User: The target is an antibiotic biosynthesis monooxygenase from Zavarzinia aquatilis, and the binder is an antibody Fv. Where do they meet?

Target sequence: MLGLIATMRIQDGKTAEFERVFLDLAAKVRANEPGNLTYQLTRSRAEPNTYKVLEIYSDEAAFKAHGASDHFKAAGPALGSVLAGRPDLEILDGIVGA

Starting design: VH: QVQLVQSGAEVKKPGASVKVSCKASGYTSTRNYIHWVRQAPGQGLEWMGEILRLVDFTNYNEKFKSRVTMTRDTSTSTVYMELSSLRSEDTAVYYCARETPYWAFGLWGQGTTVTVSS VL: DIQMTQSPSSLSASVGDRVTITCRASQGVSFFVAWYQQKPGKAPKLLIYSASKLQTGVPSRFSGSGSGTDFTFTISSLQPEDIATYYCQQHFFFTATFGQGTKLEIK

Expert: The site spans helical residues between E60 and L83, the loop through R86, the strand that follows, and Q11. The heavy chain mainly faces R86, the strand and the E60 region, while the light chain mainly covers the stretch from F72 to L83. Numbering is sequential along each chain. All structures and outcomes here are computed, so they are plausible but untested.

User: The first round is light-chain F93->M. The phenylalanine rests against target G76, L79 and L83. What happens?

Expert: Predicted binding is improved, and this becomes the baseline. Methionine keeps G76 and L83 and trades L79 for G80, while light-chain F32 shifts from G80 onto L83 and A84. A flexible hydrophobic chain may follow this surface more easily than a rigid ring.

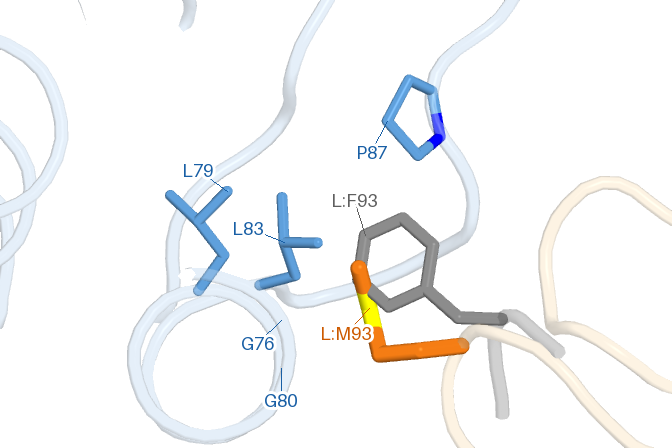
Light-chain F93->M near target G76, L79, G80 and L83, with the old side chain gray, the new one orange and target residues blue. Each close-up shows one of several predicted models, with close polar atoms joined by dashes; only those that persist from model to model count as bonds in the text.

User: What about light-chain F32->N, at the ring lying on target L83 and A84?

Expert: It is expected to hurt badly. Asparagine makes no lasting contact, probably because it lacks the ring's reach and broad face.

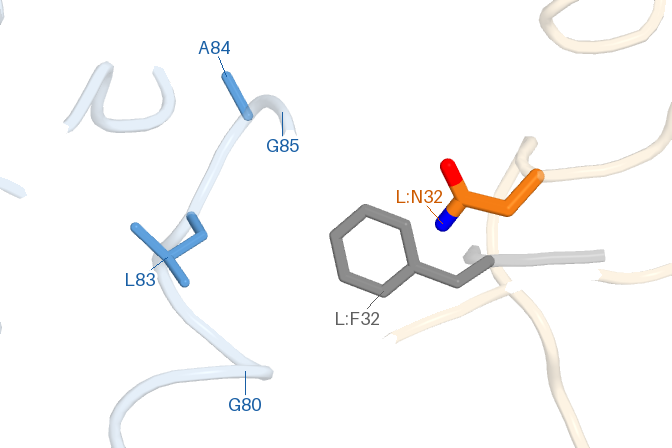
Light-chain F32->N beside target G80, L83, A84 and G85.

User: Next is light-chain F92->L + M93->G. F92 covers target P77 and G80, and M93 touches G76, G80 and L83.

Expert: The pair makes a far poorer predicted binder. Leucine retains only G80, and glycine has no side chain to offer. Thinning the hydrophobic cover over the helix is the likely cost, though the two effects cannot be separated.

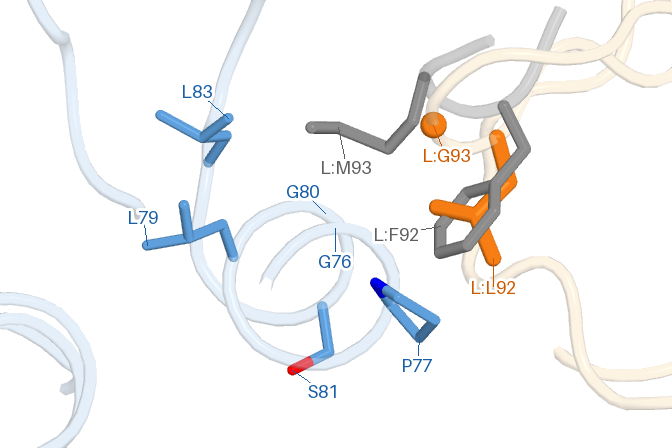
Light-chain F92->L + M93->G along target G76, P77, G80 and L83.

User: Light-chain H91 only grazes target R86. How does H91->Y fare?

Expert: Predicted binding is sharply reduced, and the antibody can no longer be placed reliably on the target. The larger ring may not fit, but so faint an original contact explains little.

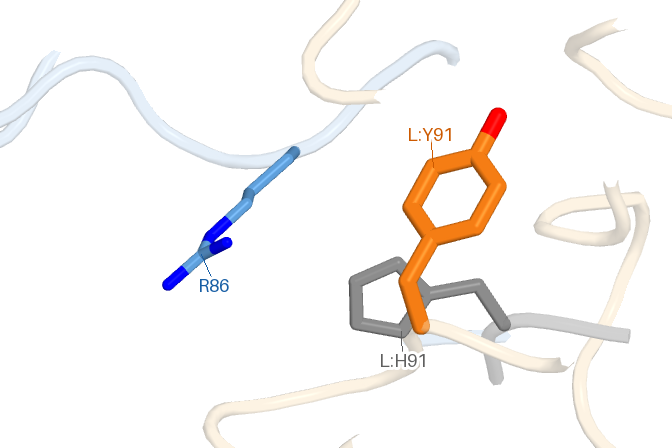
Light-chain H91->Y near target R86.

User: And heavy-chain D56->R + light-chain F92->Y? D56 forms a salt bridge with target K64 and a backbone hydrogen bond to E60, whose like charge is close by. F92 sits on P77 and G80.

Expert: Together they are expected to hurt severely, leaving no dependable model of the complex. Arginine would put a positive charge where K64 had a negative partner, but either mutation could be responsible.

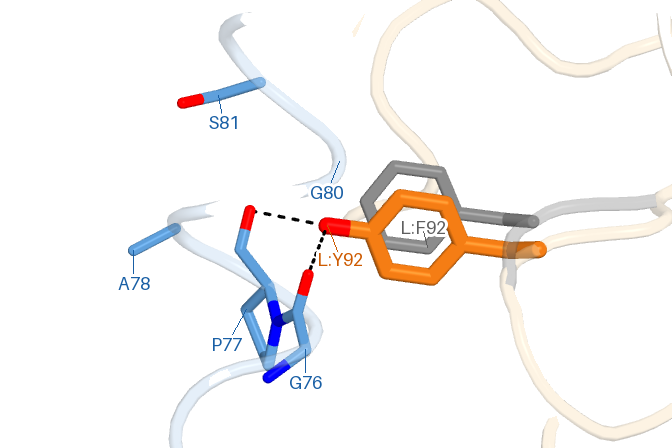
The light-chain F92->Y mutation of this pair, near target G76, P77, G80 and S81.

User: Then comes light-chain F31->L + F32->P. F31 touches target Q11 and A84, and F32 touches L83 and A84.

Expert: This is a much poorer predicted binder. Neither replacement holds a contact, and light-chain M93 loses G80 and L83. Proline may distort the loop as well as removing a ring, although it is not tested alone.

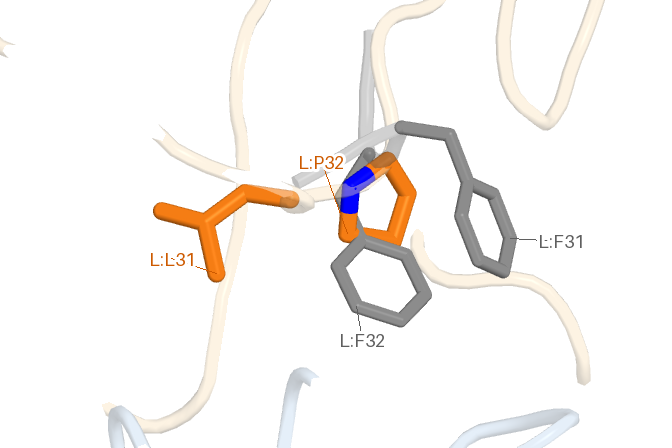
Light-chain F31->L + F32->P, with the old binder laid onto the new pose and no target residue near enough to draw.

User: What of heavy-chain F57->L + light-chain F31->I? F57 just brushes target F63, while F31 lies against Q11 and A84.

Expert: The result is a better predicted binder, and both mutations enter the baseline. L57 skims F63 and K64, and I31 skims Q11. Heavy-chain W103 gains L83 and P87, and light-chain S30 hydrogen-bonds to Q11, though heavy-chain V55 and D56 lose some contacts. Smaller side chains may let the loops settle differently, but neither mutation can take the credit alone.

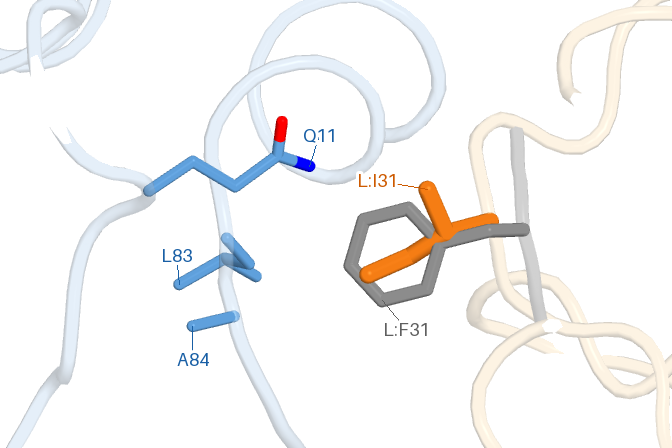
The light-chain F31->I mutation of this pair, beside target Q11, L83 and A84.

User: Suppose light-chain F92->Y comes by itself, again at the ring on target P77 and G80.

Expert: Predicted binding is greatly reduced. Tyrosine hydrogen-bonds to the backbone of G76 and G80 and lies against both, but leaves P77. Light-chain F32 loses A84 and G85, and light-chain S30 swaps Q11 for G80. Accommodating the hydroxyl seems to displace the neighbors, so added hydrogen bonds need not pay off.

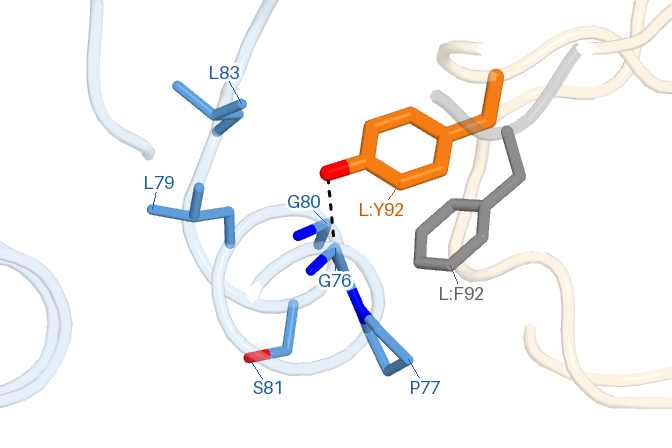
Light-chain F92->Y against target G76, P77 and G80.

User: How about heavy-chain R31->I + E99->L? R31 pairs with target D88 and hydrogen-bonds to the L89 backbone. E99 lies against R86 and forms a salt bridge with it.

Expert: Expect this to hurt a great deal. Isoleucine finds no stable partner, and leucine touches R86 without balancing its charge. The lost salt bridges are the probable cause, with each one's share unknown.

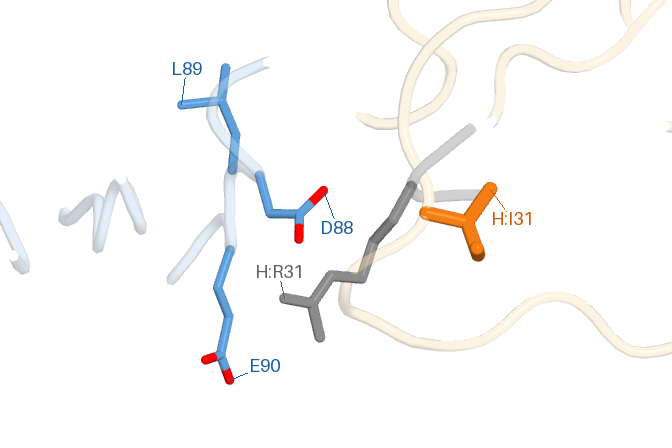
The heavy-chain R31->I mutation of this pair, near target D88, L89 and E90.

User: Light-chain F32 now rests on target L83, A84 and G85. What does F32->H do?

Expert: It is expected to help, and it joins the baseline. Histidine stays on A84 and hydrogen-bonds to the backbone of G80 and L83. Light-chain I31 settles onto Q11, light-chain M93 reaches L79, and heavy-chain V55 regains I91. Histidine plausibly keeps the flat shape that asparagine lacks while adding polar atoms where the target's backbone is exposed.

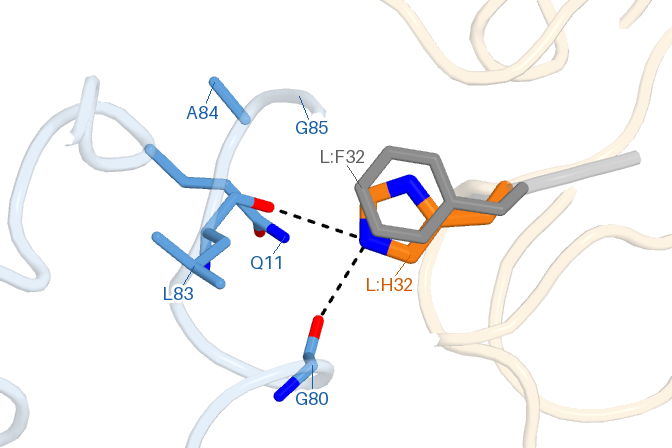
Light-chain F32->H beside target G80, L83 and A84.

User: And light-chain F92->M, replacing the ring over target P77 and G80?

Expert: Predicted binding is essentially unchanged, so the baseline keeps F92. Methionine holds G80 but not P77. Set beside the tyrosine result, this suggests that a sizable nonpolar group matters more than aromaticity.

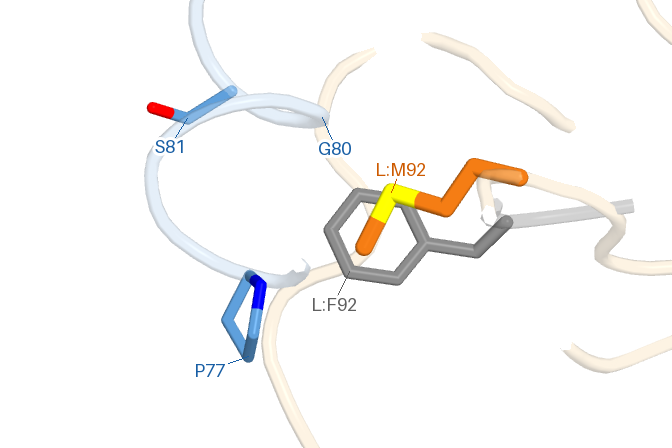
Light-chain F92->M near target P77, G80 and S81.

User: Heavy-chain Y33 leans on target R86. What follows from Y33->S?

Expert: It gives a poorer predicted binder. Serine hardly reaches R86, and a new salt bridge from heavy-chain R31 to E90 does not make up for it. The ring probably supplies a broad surface for the arginine to lie against.

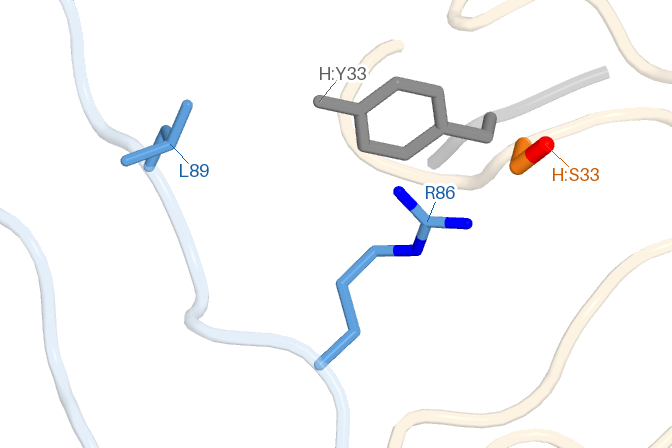
Heavy-chain Y33->S near target R86 and L89.

User: Next, heavy-chain Y102->F, where tyrosine has only faint contact with target A84 and G85.

Expert: Predicted binding stays about level, and the baseline stands. Phenylalanine grazes the same residues, so the hydroxyl appears to contribute little.

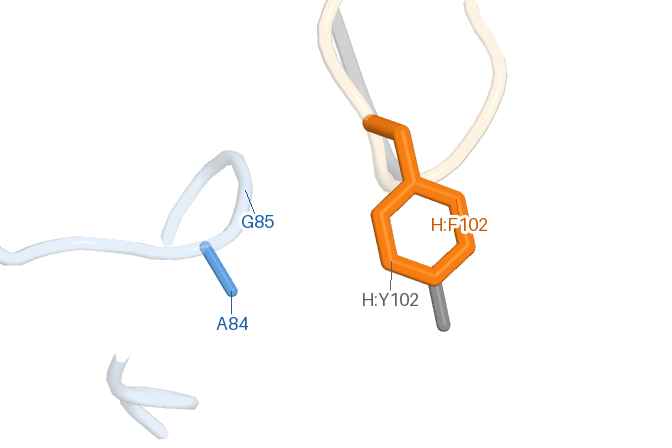
Heavy-chain Y102->F beside target A84 and G85.

User: What about heavy-chain T30->L + R31->K? T30 has no regular target contact, while R31 engages D88 and the L89 backbone.

Expert: Predicted binding is much the same, and neither is carried forward. L30 also stays clear of the target. Lysine drops the L89 hydrogen bond but keeps the D88 salt bridge, hinting that the charge is the useful feature.

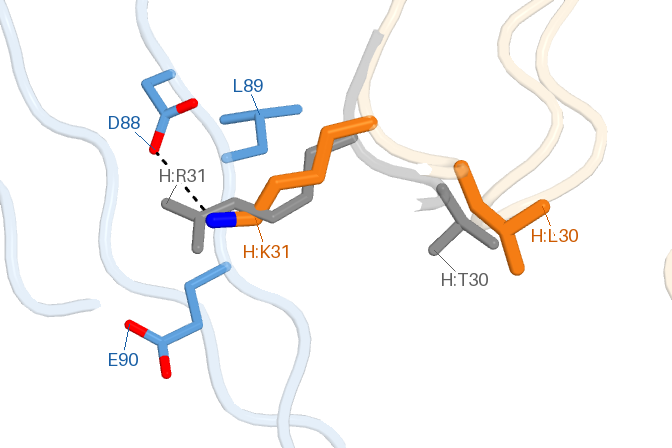
Heavy-chain T30->L + R31->K near target D88, L89 and E90.

User: Heavy-chain L57 merely skims target K64. How does L57->G turn out?

Expert: Predicted binding is reduced. Glycine makes no lasting contact, heavy-chain V55 loses E60, and light-chain M93 loses L79 and L83, although R86 gains hydrogen bonds. Leucine's own contact hardly explains this; glycine may loosen the loop.

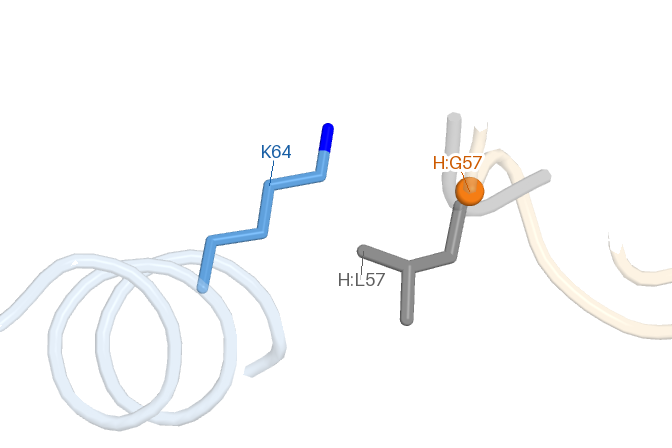
Heavy-chain L57->G near target K64.

User: Now take heavy-chain P101->Q + light-chain H32->I. P101 shares a backbone-to-backbone hydrogen bond with target R86. H32 bonds to the G80 and L83 backbone and touches A84.

Expert: This is expected to hurt considerably. Glutamine preserves the R86 bond, but isoleucine only brushes G80, and light-chain I31 and M93 lose contacts. That points toward the missing histidine, though losing proline's rigidity could also matter.

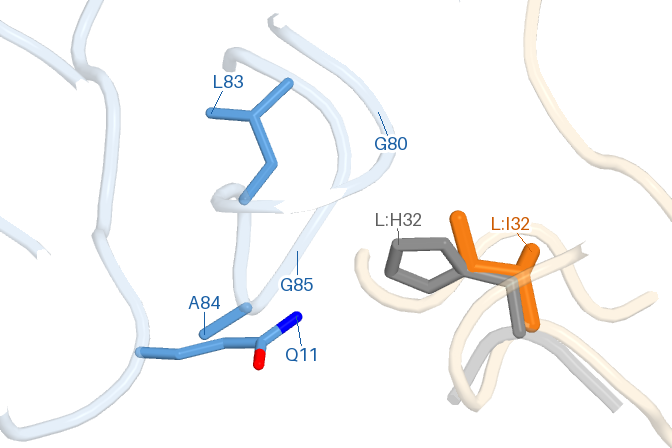
The light-chain H32->I mutation of this pair, near target G80, L83 and A84.

User: Which design comes out best overall?

Expert: The one carrying heavy-chain F57->L with light-chain F31->I + F32->H + F93->M. It is a far better predicted binder than the start, and its interface is modelled with confidence.

Final design: VH: QVQLVQSGAEVKKPGASVKVSCKASGYTSTRNYIHWVRQAPGQGLEWMGEILRLVDLTNYNEKFKSRVTMTRDTSTSTVYMELSSLRSEDTAVYYCARETPYWAFGLWGQGTTVTVSS VL: DIQMTQSPSSLSASVGDRVTITCRASQGVSIHVAWYQQKPGKAPKLLIYSASKLQTGVPSRFSGSGSGTDFTFTISSLQPEDIATYYCQQHFMFTATFGQGTKLEIK

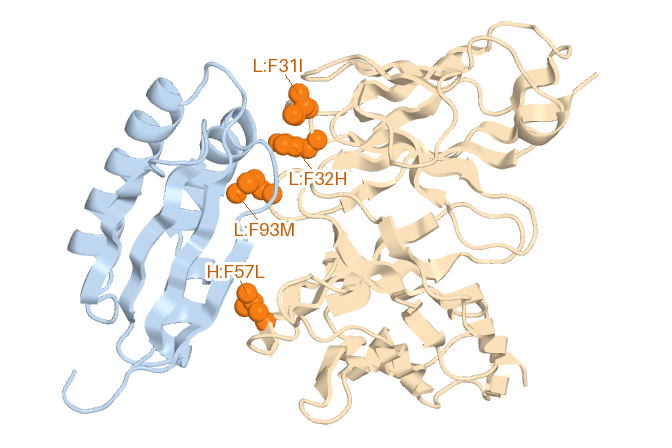
The whole final complex, with the target pale blue, the binder pale orange and side chains that differ from the start as orange spheres.

User: So what does this target want from a binder?

Expert: The predictions favor surrounding target R86 with the acids of heavy-chain E50 and E99, the rings of heavy-chain Y33 and W103, and a backbone hydrogen bond from heavy-chain P101. A positive residue at heavy-chain 31 suits D88, and hydrophobic heavy-chain L54 and V55 cover I91. Of these, only Y33 is changed in isolation.

Along the helix from F72 to L83, they favor nonpolar bulk: phenylalanine or methionine at light-chain 92, methionine at 93, and the untested F94. Light-chain 32 does best with a flat ring, especially histidine, which can bond to the target's backbone. At the edges, heavy-chain L57 and light-chain I31 are favored as a pair.

They argue against tyrosine at light-chain 91 or 92, asparagine at light-chain 32, serine at heavy-chain 33 and glycine at heavy-chain 57. Paired mutations also suggest keeping the charges that face D88, R86 and K64, and avoiding glycine at light-chain 93 and proline or isoleucine at light-chain 32.